The target was a DUF1330 domain-containing protein, with this sequence: MSAYWIAHVTIHDMEQYKQYMATAPQAFQKYGAKFLARGGASEVLEGQEFERHVVIEFPDMKTARECYFSPEYQLAKSKRQGCCDVMVSFVEGI

The starting binder was this nanobody: QVQLVESGGGLVQAGGSLRLSCAASGFTISTESLYWYRQAPGKEREWVAAIRKNKSRKRYADSVKGRFTISRDNAKNTVYLQMNSLKPEDTAVYYCNVGIKYSGDYYESYWGQGTQVTVSA

Modelled complex:
Amino acid sequence: MSAYWIAHVTIHDMEQYKQYMATAPQAFQKYGAKFLARGGASEVLEGQEFERHVVIEFPDMKTARECYFSPEYQLAKSKRQGCCDVMVSFVEGI
Amino acid sequence: QVQLVESGGGLVQAGGSLRLSCAASGFTISTESLYWYRQAPGKEREWVAAIRKNKSRKRYADSVKGRFTISRDNAKNTVYLQMNSLKPEDTAVYYCNVGIKYSGDYYESYWGQGTQVTVSA
């Protein structure tokens, strides 16, 4: 069953966040990620406000977890430390 | 053409206040998040504050939290940085910045030319 990486982001330090965006694709490509939504126009109808939303499809939950904990992604994650508010979750598909 | 013009810098004694302005043209500030950065002599440019496009949520670097306030006036297409309780370590050129998203997930950065703030002991 497919797995979905869902991220909600608000960027405070855009220049630093761009370093994350330049680094992260290496990990995503390695683990078969398919972007379904990537910072498109969005509207928050209720709950916590975020400005950027990302939905990534992976082959399964195991692969999504391997991507997140990989050295490649952890390097990218270190580049966004302190520059944004972020929530990342995994959701198993039907 | 996207342009940002900073003003309001100057010489001020420690403990004083200044208000910086960033006049924007070529885009509408209500549709973008805007940022203040600063660069002290011999140091790398560092982020200071951000104001977001929706609901004007604000964030600050720890070094200025409680002393600086970012704000904007959409009618004047202008962003402000109110700097209170200034310290000599706040001495820097202050830059206004916007990252505008174009095709894909690419952001083009636009910078003003900066305004000098000098805080004397």

We number both chains sequentially, without an antibody numbering scheme. The site on the target took in helix residues M14, E15, K18 and M21, strand residues T10, I11, R38, E51, R52 and D85, and loop residues H12, D13, G39, E49 and F50. Nanobody aromatics covered target H12 through E15, CDR2 faced the acidic E49, E51 and D85, and CDR3 reached the basic K18, R38 and R52.

Every structure here was predicted, and each verdict on binding came from scoring those models, without any measurement. Each round altered the incumbent, the best design so far.

## Round 1: G99S and K101Q

We began in CDR3, where G99S and K101Q together were predicted to strengthen binding. Glycine had only grazed target M14, whereas serine hydrogen-bonded to target K18. Glutamine kept the lysine's hydrogen bond to the target's G39 backbone while removing a positive charge near target R52, plausibly easing repulsion. Both swaps entered the incumbent.

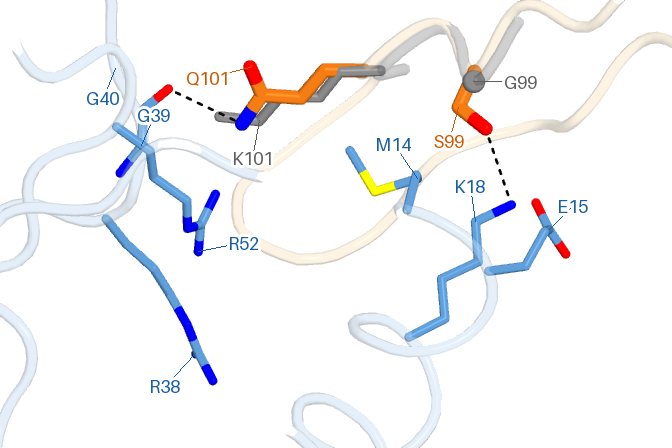
G99S and K101Q near target M14, K18, G39 and R52, with old side chains gray, new ones orange and target residues blue. In every panel, a dashed line is a polar contact in that particular model; only those that persist from model to model count as bonds in the text.

## Round 2: S99L and G104N

With S99L and G104N, predicted affinity was far lower. The variant could not be placed reliably, so its contacts are unknown. Leucine could not supply serine's hydrogen bond to target K18, and asparagine replaced a flexible glycine whose backbone had bonded to target R52. Either might have mattered.

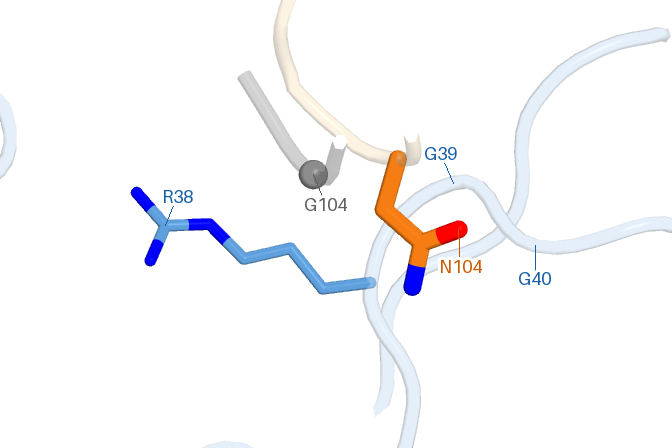
G104N beside target R38, G39 and G40.

## Round 3: N97K and D105V

N97K and D105V were predicted to destabilize the complex severely, and the modelled binding mode was uncertain. Binder N97 had only brushed target E15, but D105 had formed salt bridges with target R38 and R52. Valine cannot do that, a likely cost, although a buried lysine might also have been disruptive.

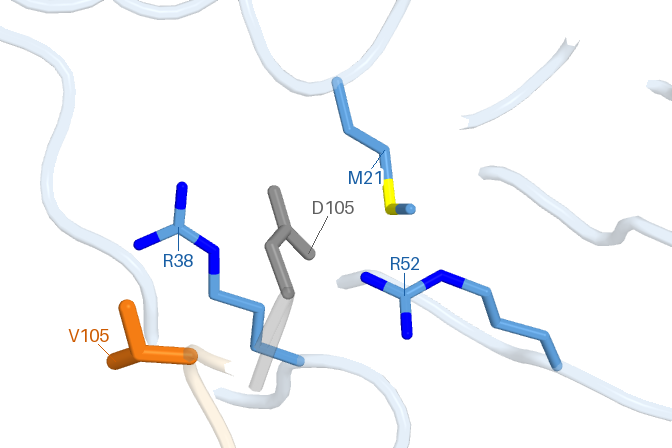
D105V, laid onto the earlier design's pose, with target M21, R38 and R52.

## Round 4: G104E and S109R

The pairing of G104E with S109R was predicted to be strongly deleterious. Again no trustworthy arrangement emerged. Binder S109 had hydrogen-bonded to target E15 and K18, and arginine may have been too bulky there or repelled by the lysine. The glutamate at 104 remained an equally possible cause.

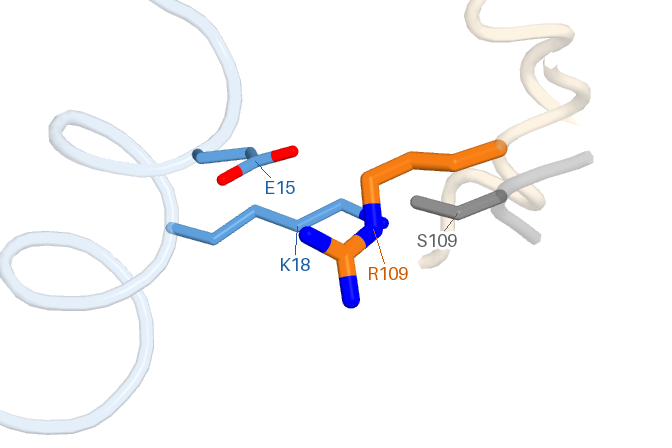
S109R near target E15 and K18.

## Round 5: N97Q and S99E

Next came N97Q and S99E, which were predicted to weaken binding. Binder E99 formed a salt bridge with target K18 and rested against M14, while Q97 made no lasting contact. But binder Y35 lost target M14, and S109 lost its bond to target E15. The longer side chains perhaps unsettled their neighbours, outweighing the new salt bridges, including one from binder R45 to target E15.

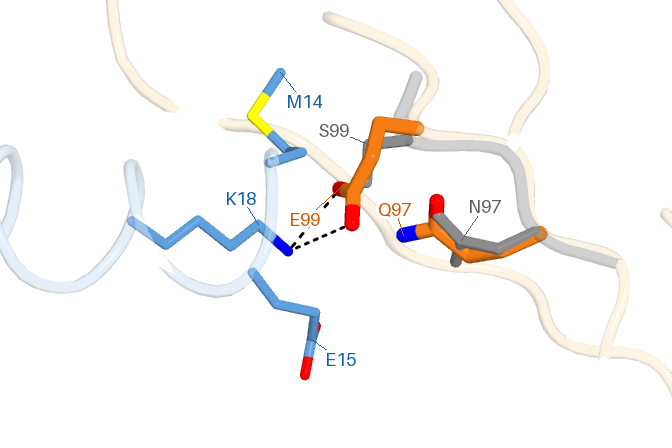
N97Q and S99E with target M14, E15 and K18.

## Round 6: D105M and Y107F

D105M and Y107F gave a lower predicted affinity. Methionine still lay against target R38 but lost the aspartate's salt bridges. Phenylalanine kept the tyrosine's contacts with target M14 and M21 but lacked the hydroxyl to bond with target R52. Nonpolar contact alone apparently served this arginine-rich patch less well.

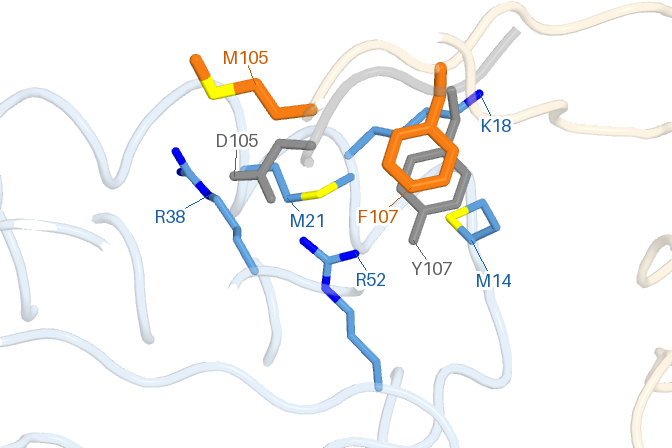
D105M and Y107F among target M14, M21, R38 and R52.

## Round 7: R52S and K58T

In CDR2, R52S and K58T were predicted to improve binding. The binder's arginine had reached target T10, I11 and H12 and formed a salt bridge with E51; serine simply hydrogen-bonded to E51. Position 58 made no stable contact before or after. The lost contacts do not explain a gain, though relief of crowding might. This design became the incumbent.

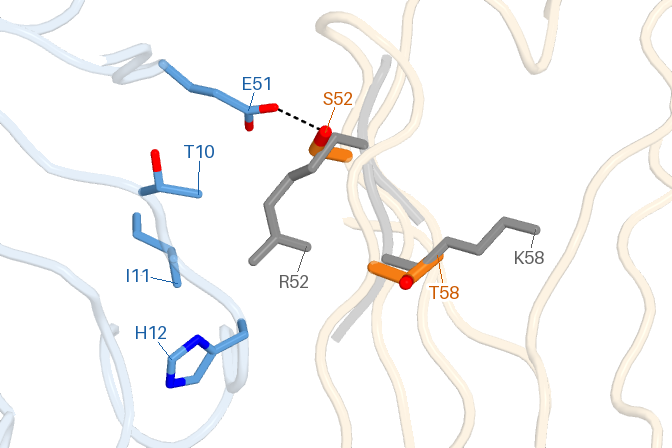
R52S and K58T, with target T10, I11, H12 and E51.

## Round 8: Y35H and R59I

Combining Y35H and R59I was predicted to impair binding greatly. Binder Y35, in CDR1, had nestled against target H12 and M14 and hydrogen-bonded to the I11 backbone. The smaller histidine offered only a bond to the H12 backbone. Isoleucine stayed against target H12 but gave up the arginine's salt bridge with D85, so both positions lost something.

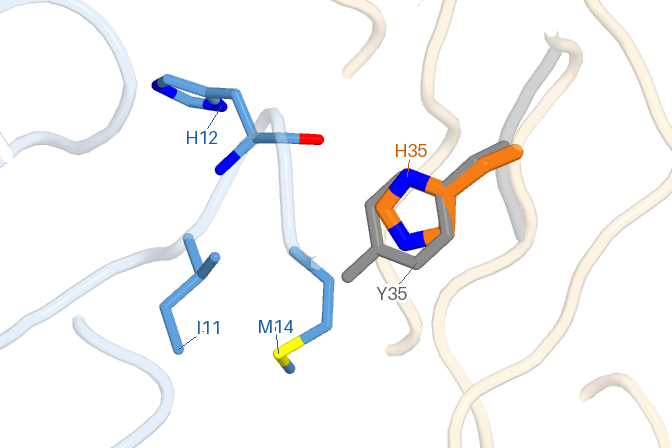
Y35H beside target I11, H12 and M14.

## Round 9: Y35N and A50D

Predicted affinity fell steeply with Y35N and A50D. Asparagine scarcely reached target H12, and the aspartate only skimmed I11 and H12, where alanine had fitted against the histidine. Binder S99 also lost its bond to target K18. Removing a ring and adding a charge probably spoiled a close-fitting surface.

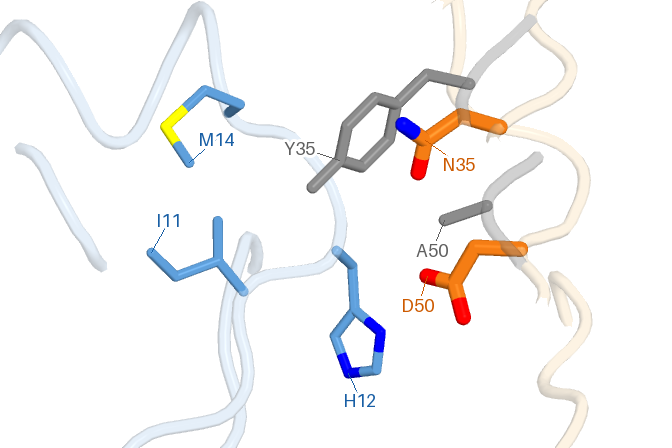
Y35N and A50D near target I11, H12 and M14.

## Round 10: K53H and D105E

K53H and D105E were predicted to weaken binding substantially. Histidine lost the backbone hydrogen bond that binder K53 had made with target E51. Glutamate preserved the salt bridges to target R38 and R52, yet binder Q101 and G104 lost their bonds to target G39 and R52. One reading is that the longer acid displaced CDR3.

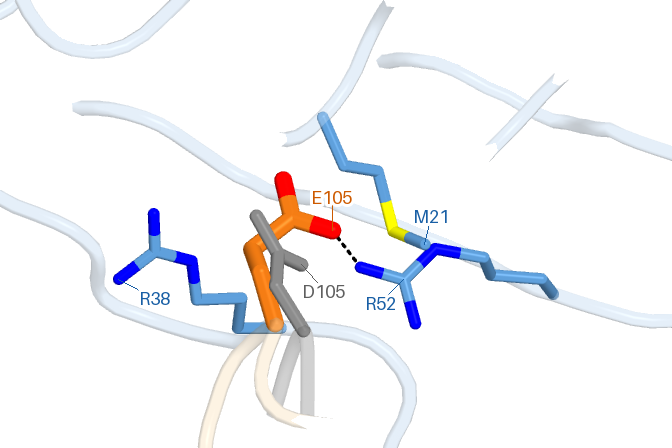
D105E with target M21, R38 and R52.

## Round 11: Y35L and S109T

For Y35L with S109T, the prediction was a strongly destabilized complex. Leucine made only glancing contact with target H12, D13 and M14, and threonine bonded to target K18 but no longer to E15. Binder Y37, A50 and S99 lost contacts too. Each Y35 replacement had now fared badly, suggesting a need for its ring and hydroxyl, though none was tested alone.

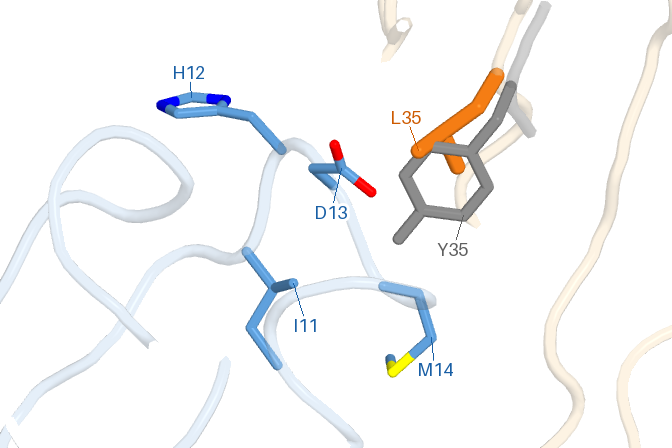
Y35L beside target I11, H12, D13 and M14.

## Round 12: K53R and N54A

K53R and N54A were predicted to be neutral. Arginine added a salt bridge and a hydrogen bond with target E51. Alanine kept the asparagine's backbone bond to E51 and its contact with target E49, but no longer leaned on E51. The changes may have cancelled or simply mattered little, and the incumbent stayed.

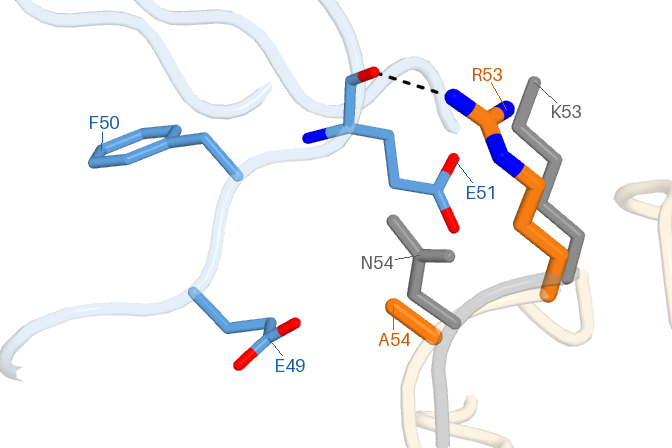
K53R and N54A along target E49, F50 and E51.

## Round 13: K53G and R59Y

K53G and R59Y left predicted affinity about unchanged. Glycine lost the backbone bond to target E51, and tyrosine traded the salt bridge with target D85 for contact with T10, while staying against H12. Neither lost interaction looked indispensable, which pointed, indirectly, toward Y35H in round 8 and D105E in round 10. Neither swap was kept.

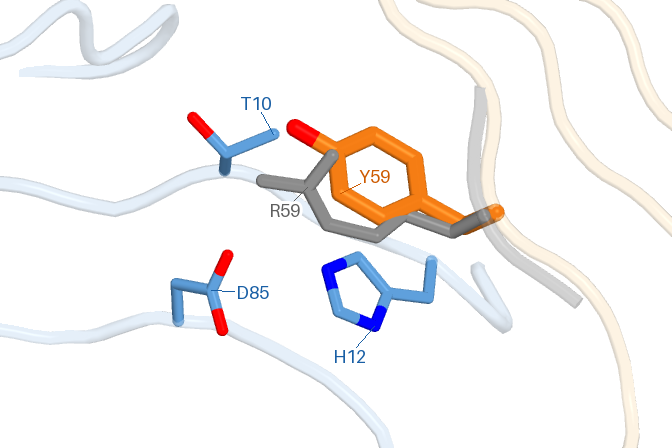
R59Y with target T10, H12 and D85.

## Round 14: S99G and G104D

Together, S99G and G104D were predicted to have little net effect. Glycine gave up the bond to target K18, which the backbone of binder Y107 picked up. Aspartate lay against target R38 and kept the backbone bond to target R52, although binder D105 lost its bridge to that arginine. Glycine at 104 thus seemed replaceable, at least here, but the incumbent stood.

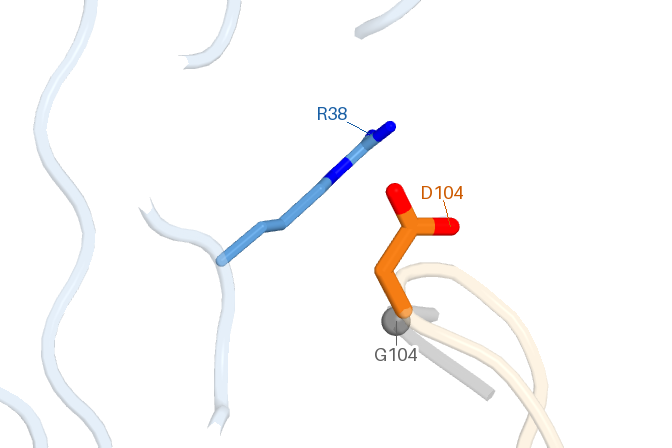
G104D beside target R38.

## Round 15: S52K and S109Q

S52K and S109Q were predicted to be deleterious. Lysine reached target T10 and I11 and formed a salt bridge with E51, much as the original arginine had, while binder S33 lost its bond to E51. Glutamine touched target M14 but dropped serine's bonds to E15 and K18. Small hydroxyl side chains may have suited both places better.

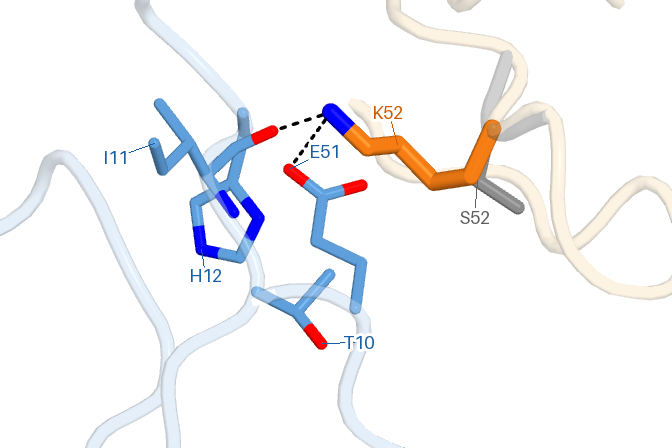
S52K with target T10, I11, H12 and E51.

## Round 16: N54V and Y102L

With N54V and Y102L, predicted affinity was higher. Valine sat against target E49 and E51, as asparagine had, but without the backbone bond to E51, and binder R57 gained a salt bridge with target E49. Position 102 had no persistent contact in either form. A subtle shift of CDR2 may have helped, though the swaps were not separated. Both were kept.

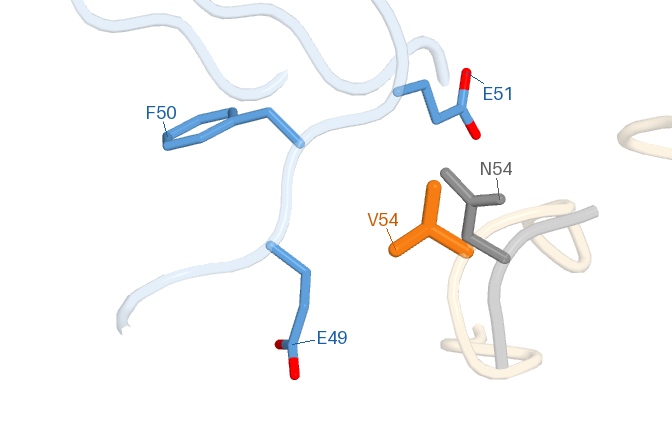
N54V along target E49, F50 and E51.

## What this target wanted

That last incumbent was the best overall, carrying R52S, N54V, K58T, G99S, K101Q and Y102L. Its modelled interface was confident, and its predicted affinity was far higher than at the start.

Its sequence was: QVQLVESGGGLVQAGGSLRLSCAASGFTISTESLYWYRQAPGKEREWVAAISKVKSRTRYADSVKGRFTISRDNAKNTVYLQMNSLKPEDTAVYYCNVSIQLSGDYYESYWGQGTQVTVSA

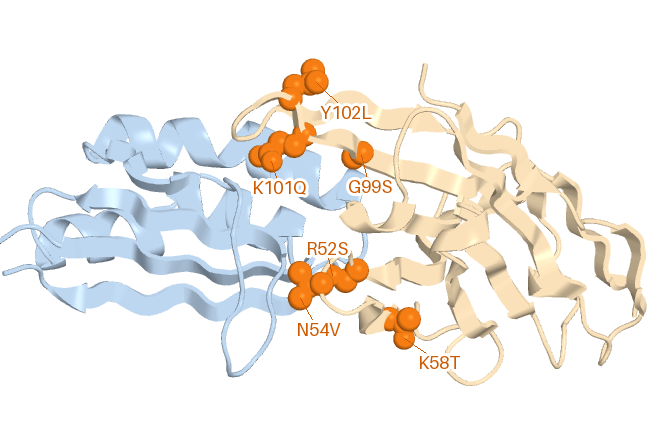
The final complex, with the target pale blue, the binder pale orange and side chains differing from the start as orange spheres.

Since swaps came in pairs, the lessons for single positions are inferences. The predictions favored an aromatic surface over target I11 through E15, built from binder Y35, Y37, W47 and W111, with a small A50; the last three aromatics were never varied. Against target R38 and R52, they favored aspartate at binder 105, tyrosine at 107, which also covered target M14 and M21, and an uncharged glutamine at 101. Serines at binder 99 and 109 suited target K18 and E15. Facing target E49 and E51, the preferred CDR2 had serine at 52, valine at 54, and basic residues at 55 and 57, while 53 and 59 accepted some changes.

The predictions argued against shrinking binder Y35, lengthening or neutralizing D105, and putting long side chains at 52, 99 or 109. An added salt bridge was no guarantee of higher predicted affinity, especially when neighbouring hydrogen bonds were lost.